# Substitutions in a nanobody against soluble cytochrome b562

The target is soluble cytochrome b562 from Pseudomonadota: MTILRHFTAVAASLLIAVPAFASDSDHFKGHPANTLEQAIANFSEYNSKLEKVLAGDLTPEAMNEVHLLTYTLENALQKLDDEIDALEDTLEKVHKASERADTDTVRSAGEQYLSNSREIVK

The starting nanobody, numbered sequentially along its chain: QVQLVESGGGLVQPGGRLRLSCAASGFTSPIFFMQWYRQSPGTERELVAAIIGSGSLTDYGDSVKGRFTISRDNAKTTVYLEMNSLKPEDTATYYCSAHAEDGDYWGRGTQVTVSS

Modelled complex:
């Protein structure tokens, strides 16, 4: 959240003093999850990979495996969080439309809510 | 002094092969993983591949999975990217990168051009 420190004004000397360093945290941060389907698939696949690592000895190399795997899991979780926020907004629209007996909005937004929610919970 | 030096780029025909190398030296902190990124003009950098340990875990960008292979040598001082079935859309500057305990390091890149 605190935008000021990480992306502070152009006066930040890192942009000028170290052209070989990238301007943001410049390492692999996992597979992106650009769609809900992608997020669910990545979540499932990488949870399975993590389960395998946790079933073995937790050596220093296993720590690095967990390190790498959790980036993709974090991205998947962030996308799921965004999608749940969107579902909450759609449900609120249905709720308010029902209070005023707006039949068309209840049906259209309600069907949208059900369609999107079933991508997460069948 | 940390250095990452890429080599092996060049001009190749579609369907061709290239092998990129990244020589790493001067690290005084543990390296968590090594990576290849690429960037075409007007686009953001995208992950191509990542590797940890002696090869115990690798990961790939969706666009190159099945065609590219990341690996390390036995001395663990060089990271490779084997690129097969190259396509014009693989044309980019390829960067070697290291995520280490003391920070992130980047090479200067090597150009790969896939064209007839």
């Amino acid at each position: 959240m605190t935008i000021l420190r990480h992306f502070t004004a152009v006066a930040a000397s890192l942009l000028i003093a170290v052209p070989a360093f990238a301007s943001d945290s410049d390492h692999f941060k996992g597979h992106p999850a650009n769609t809900l389907e992608q997020a669910i698939a990545n979540f499932s696949e990488y949870n399975s990979k993590l389960e395998k690592v946790l079933a073995g000895d937790l050596t220093p190399e296993a720590m690095n495996e967990v390190h790498l795997l959790t980036y993709t899991l974090e991205n998947a979780l962030q996308k799921l969080d965004d999608e749940i926020d969107a579902l909450e907004d759609t449900l609120e629209k249905v709720h308010k439309a029902s209070e005023r007996a707006d039949t068309d909005t209840v049906r259209s937004a309600g069907e949208q809510y059900l369609s999107n929610s079933r991508e997460i919970v069948k | 002094q940390v250095q990452l030096v890429e080599s092996g780029g060049g001009l190749v025909q579609p369907g061709g092969r290239l092998r990129l190398s990244c020589a790493a030296s001067g690290f005084t902190s543990p390296i968590f993983f090594m990576q290849w990124y690429r960037q075409s003009p007007g686009t953001e950098r995208e992950l191509v591949a990542a590797i940890i340990g002696s090869g115990s875990l690798t990961d790939y960008g969706d666009s190159v999975k099945g065609r590219f292979t990341i690996s390390r040598d036995n001395a663990k001082t060089t990271v490779y990217l084997e690129m097969n079935s190259l396509k014009p859309e693989d044309t980019a500057t390829y960067y070697c990168s290291a995520h280490a305990e003391d920070g992130d390091y980047w090479g200067r890149g090597t150009q790969v051009t896939v064209s007839s």

All structures here are computed, so read every effect on binding as a prediction and not a measurement.

## I31V

Introducing I31V into the binder is predicted to leave its affinity about the same. The starting design has no reliably modeled position on the target, and the smaller valine in CDR1 only grazes target N64. The starting design remains the baseline, the best design so far.

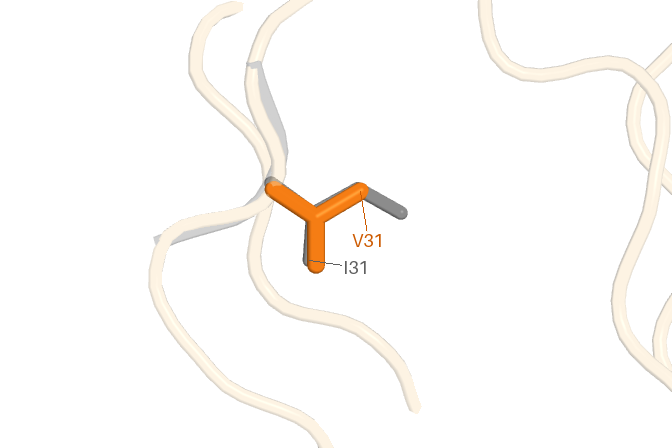
I31V, with no target residue near enough to draw; close-ups show old side chains in gray, new ones in orange and target residues in blue. The close-ups each come from a single predicted structure, whose polar contacts are dashed; the description keeps to bonds found in a majority of the models.

## D59N

Predicted binding by the D59N mutant trails that of the baseline, which stays. The substitution removes a negative charge from CDR2 while preserving the side chain's shape. Neither design docks convincingly, so contacts cannot explain the loss.

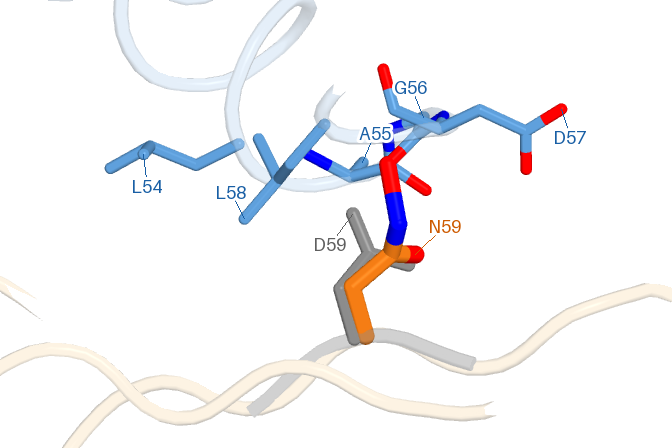
D59N in an overlay of the two binders, with target residues L54 to L58.

## F32L/D104H

The F32L/D104H mutant looks like a worse binder than the baseline in the predictions and is dropped. CDR1 loses an aromatic ring and CDR3 an acid. With the binder's placement still uncertain, neither change can be singled out.

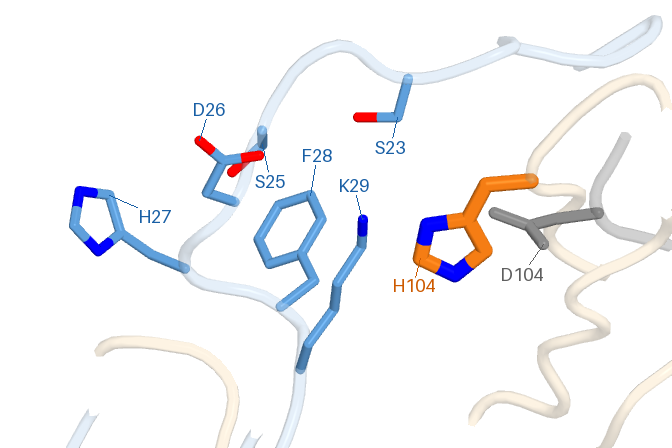
D104H, with target S23 and S25 to K29.

## H99P

For H99P, the computed call is no difference. Proline restricts the backbone of CDR3, but the complex remains too uncertain to show what it touches. The baseline keeps its histidine.

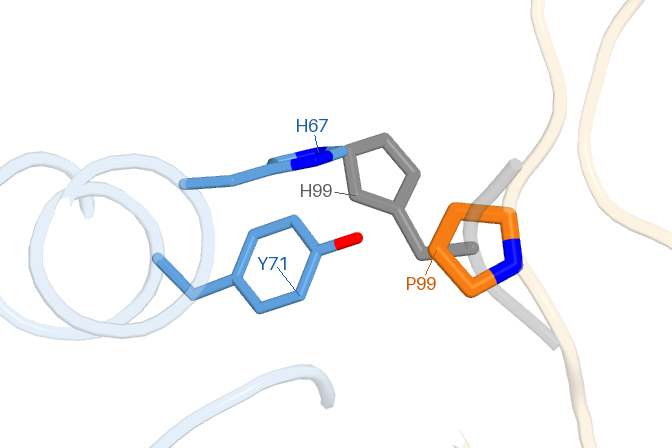
H99P in an overlay of the two binders, with target H67 and Y71.

## D59T

Introducing D59T lowers the binder's predicted affinity, so the baseline stands. Again there are no trustworthy contacts to read. Threonine and asparagine are both polar but uncharged, which hints that the aspartate's charge matters.

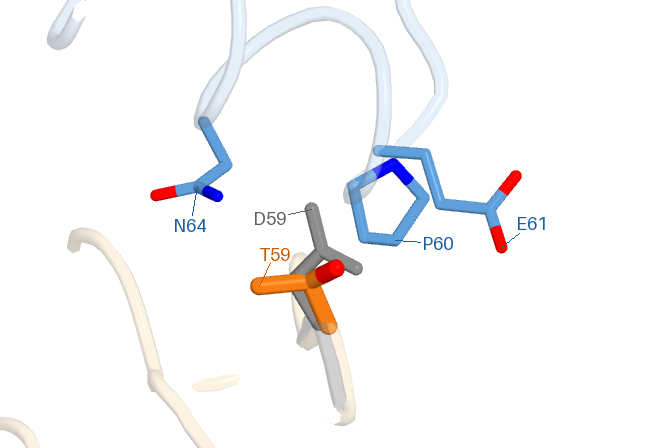
D59T in an overlay of the two binders, with target P60, E61 and N64.

## L57Y

Predicted binding by the L57Y mutant far surpasses that of the baseline. The binder now takes up a well-defined position, with the CDR2 tyrosine lying against E65 and L68 on a target helix. Its broad ring plausibly covers the leucine and the hydrocarbon stretch of the glutamate better than binder L57 could. This mutant becomes the baseline.

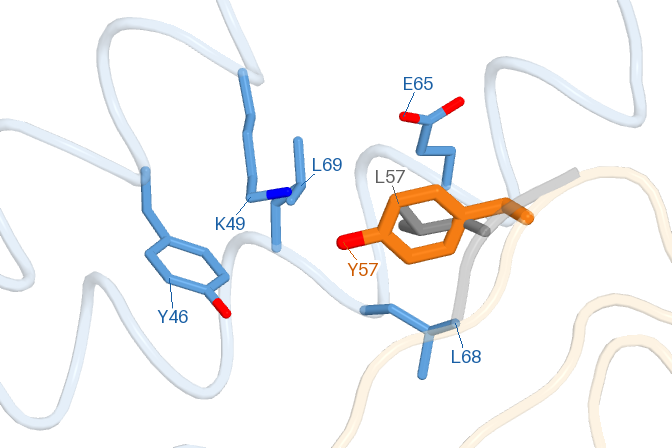
L57Y, with target Y46, K49, E65, L68 and L69.

## S56T/D59A

The S56T/D59A mutant looks like a far worse binder in the model and is discarded. In the baseline, binder S56 only brushes target E61, while binder D59 hydrogen-bonds to target H31 and Y46. The mutant no longer docks reliably. Alanine cannot form those bonds, making D59A the likelier cause, though S56T may contribute.

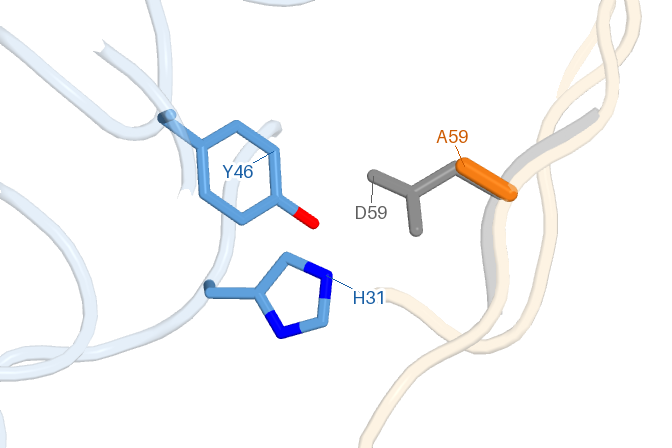
D59A overlaid on the baseline complex, with target H31 and Y46.

## F32R

For F32R, the computed call is better, and the mutant becomes the baseline. Both residues rest against target N64 and bond to it through their backbone, so the local contacts do not explain the gain.

Elsewhere, binder F33, E44 and I52 gain packing with target N64, H27 and L68, respectively. Binder Q35 loses a hydrogen bond to the backbone of target K29, and binder S54 loses one to target E61.

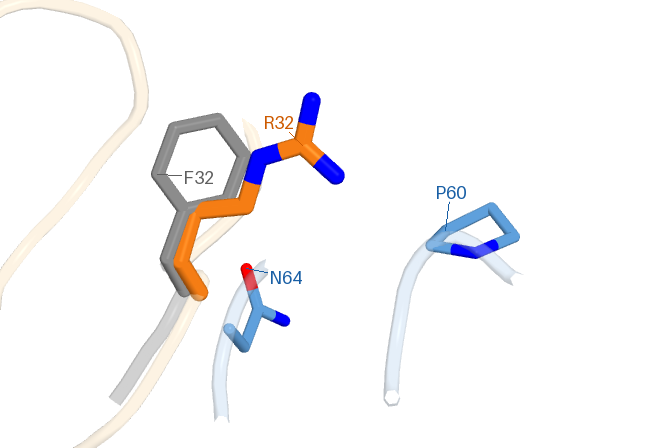
F32R, with target P60 and N64.

## D104E

Introducing D104E keeps the binder's predicted affinity about level, and the baseline is unchanged. Either acid in CDR3 forms a salt bridge with target K29, whose flexible side chain can presumably accommodate both lengths. Binder R32 gains hydrogen bonds to target N64 and H67, while binder F33 loses contact with target Y71.

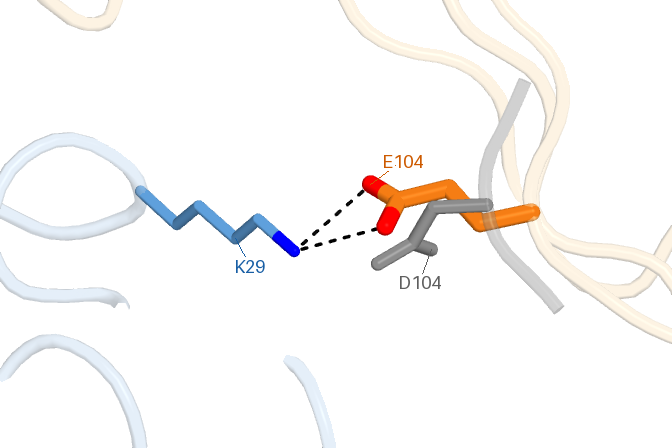
D104E, with target K29.

## D59E

Predicted binding by the D59E mutant falls far behind that of the baseline, so aspartate stays. Glutamate still hydrogen-bonds to target H31 and Y46, but it packs against F28 and Y46 instead of H31, and the whole binder shifts.

Binder F33 and Q35 find new contacts at target F28, while binder F33, Y37 and E44 lose contacts with target N64, K29 and H27, respectively. The extra methylene seems to displace the binder, suggesting that length matters here as well as charge.

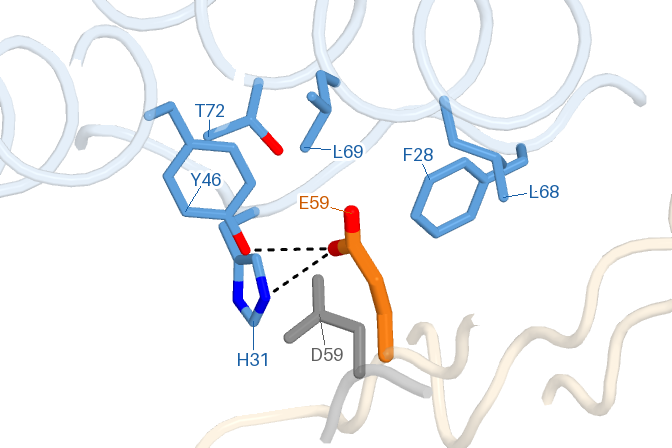
D59E, with nearby target residues including F28, H31 and Y46.

## R32H

The R32H mutant looks like neither a better nor a worse binder in the predictions, and the baseline retains arginine. Histidine preserves the backbone hydrogen bond and packing with target N64, so arginine's length appears dispensable. Binder Q35 regains its bond to target K29 as binder F33 loses contact with target N64.

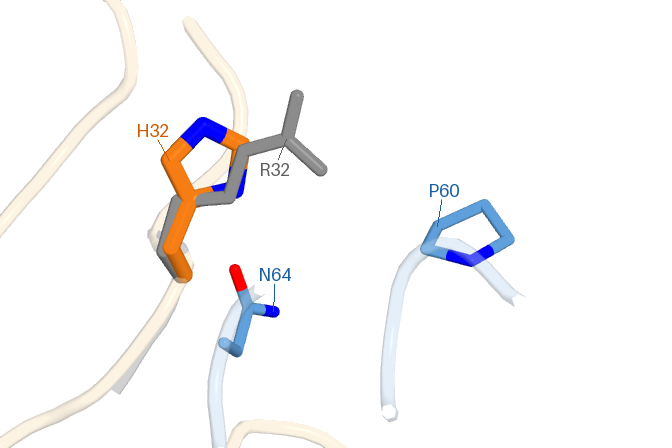
R32H, with target P60 and N64.

## Y57H/D59Q

For Y57H/D59Q, the computed call is far worse, and neither substitution is kept. They alter both the ring that covers target E65 and L68 and the acid that bonds to target H31 and Y46. The mutant has no dependable placement, and the two effects cannot be separated.

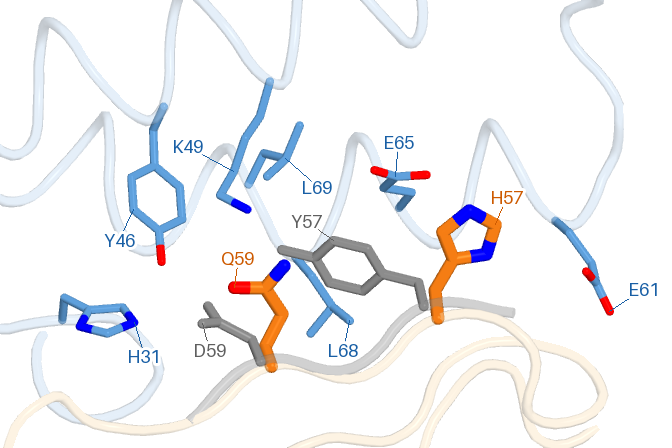
Y57H/D59Q overlaid on the baseline complex, with target residues including H31, Y46, E65 and L68.

## Y57A

Introducing Y57A lowers the binder's predicted affinity, so tyrosine stays. Alanine still touches target E65 but cannot reach L68. Binder F33 and D59 also lose their packing with target N64 and H31, respectively. The ring probably both buries nonpolar surface and steadies the surrounding interface.

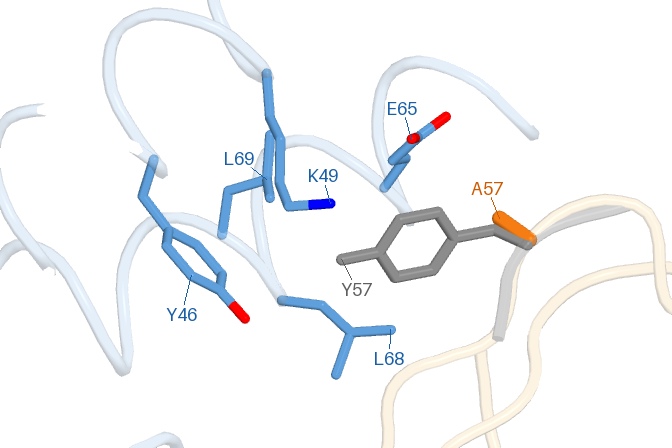
Y57A, with target Y46, K49, E65, L68 and L69.

## I52T/D104E

Predicted binding by the I52T/D104E mutant surpasses that of the baseline, and both substitutions are carried forward. In CDR2, I52 packs against target E61, N64, E65 and L68. Threonine gives up L68 but keeps N64 and E65 and hydrogen-bonds to E61, so a small hydroxyl seems to suit these polar neighbors.

Binder E104 preserves the salt bridge to target K29, and binder R32 again gains bonds to target N64 and H67. D104E alone made no clear difference, which points to I52T, either by itself or together with D104E.

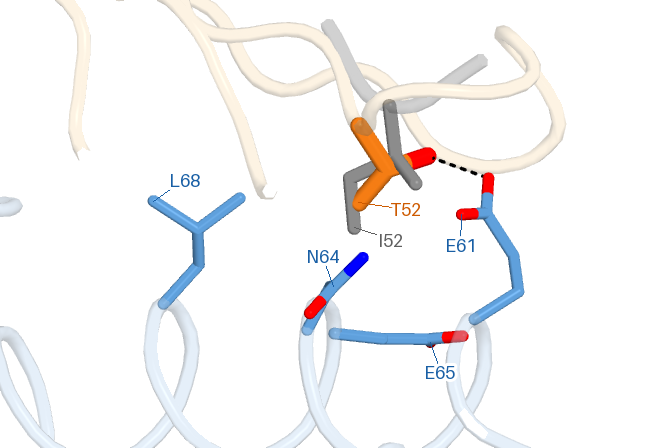
I52T, with target E61, N64, E65 and L68.

## T52K

The T52K mutant looks like a far worse binder in the model and is set aside. Lysine might seem a natural partner for target E61 and E65, yet replacing the threonine that sits against them leaves no credible docked arrangement. The site may be too tight for so long a side chain.

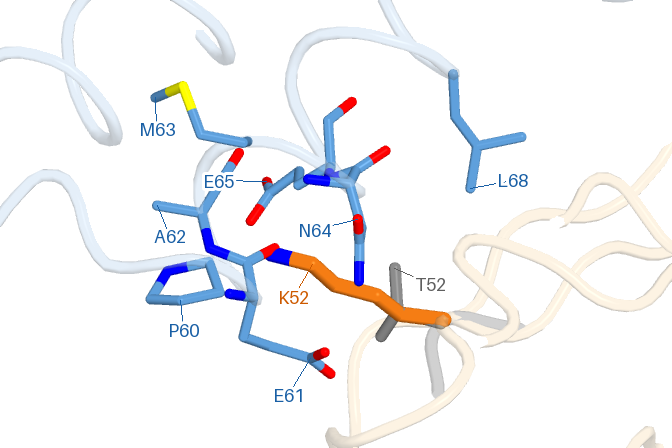
T52K overlaid on the baseline complex, with target P60 to E65 and L68.

## S54T

For S54T, the computed call is no difference, and the baseline keeps serine. Both CDR2 residues rest against target E61 and hydrogen-bond to it through backbone and side chain. The added methyl group makes no new contact.

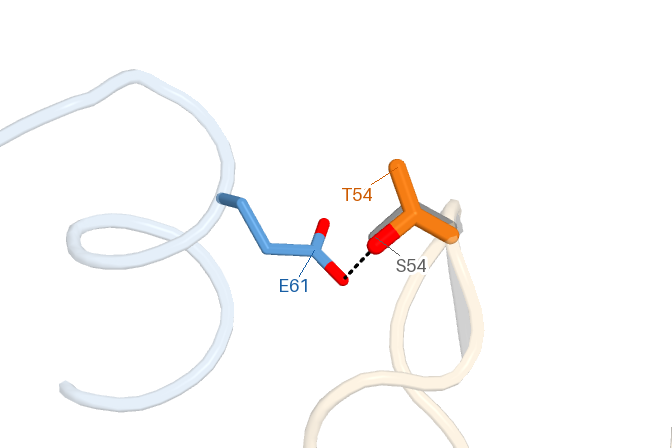
S54T, with target E61.

## R32D

Introducing R32D leaves predicted affinity about the same despite reversing the charge, and the baseline holds. Aspartate loses arginine's side-chain bonds to target N64 and H67 but retains the backbone bond and packing with N64. Binder Y37 gains a bond to the backbone of target G30, while binder F33 loses contact with target N64. Positive charge is apparently not required here.

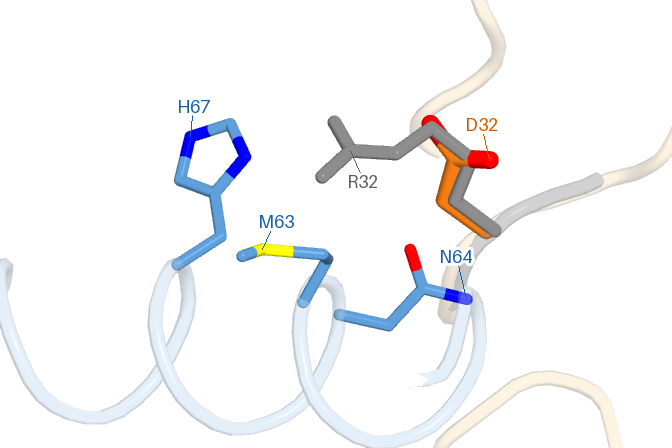
R32D, with target M63, N64 and H67.

## S54L

Predicted binding by the S54L mutant resembles that of the baseline, so serine stays. Leucine cannot form the side-chain hydrogen bond to target E61, but the backbone bond and packing persist. The hydroxyl therefore seems to add little.

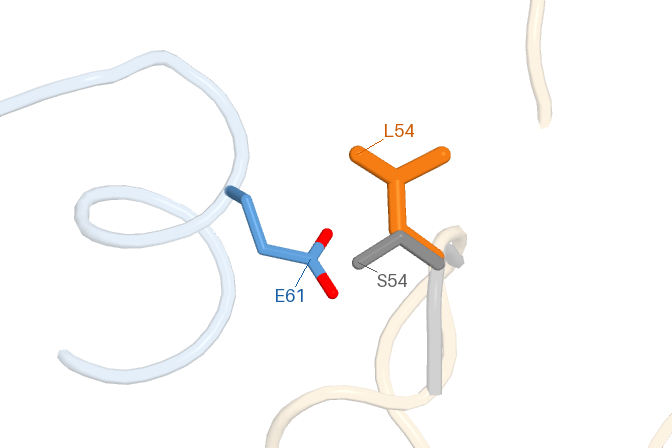
S54L, with target E61.

## The resulting design

The best design overall carries F32R/I52T/L57Y/D104E. It is predicted to bind far better than the starting nanobody, with a confidently modeled interface.

Its sequence is: QVQLVESGGGLVQPGGRLRLSCAASGFTSPIRFMQWYRQSPGTERELVAAITGSGSYTDYGDSVKGRFTISRDNAKTTVYLEMNSLKPEDTATYYCSAHAEDGEYWGRGTQVTVSS

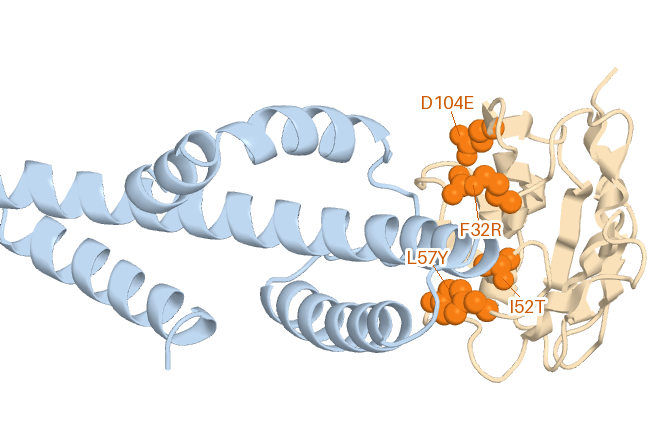
The final complex, with the target in pale blue, the binder in pale orange and the substituted side chains as orange spheres.

## What this target wants from a binder

The predictions favor a binder that spans the target's helical face from E61 to Y71 and its loop from H27 to H31, with CDR2 as the most sensitive region. At binder position 57 they favor tyrosine, whose ring lies over target E65, L68 and L69. At 59 they favor aspartate, bonded to target H31 and Y46; every mutant that replaces it fares worse. At 52, a small polar threonine bonded to target E61 appears to fit best.

Other positions are more forgiving. Binder 32 and 54 bond through their backbones to target N64 and E61, respectively. Arginine improves on phenylalanine at 32, with histidine and aspartate each comparable to arginine, while 54 accepts serine, threonine or leucine. Either acid at 104 pairs with target K29.

Binder F33 lies across target N64, H67, L68 and Y71, and framework residues Y37, E44, R45, L47 and W106 meet the target loop. None of these was substituted, so their preferences are untested.

The predictions argue against lengthening or neutralizing binder D59, trimming Y57 to alanine, or placing lysine at 52. A complementary charge or an extra hydrogen bond does not guarantee a predicted gain, and the fit of the side chain seems to matter at least as much.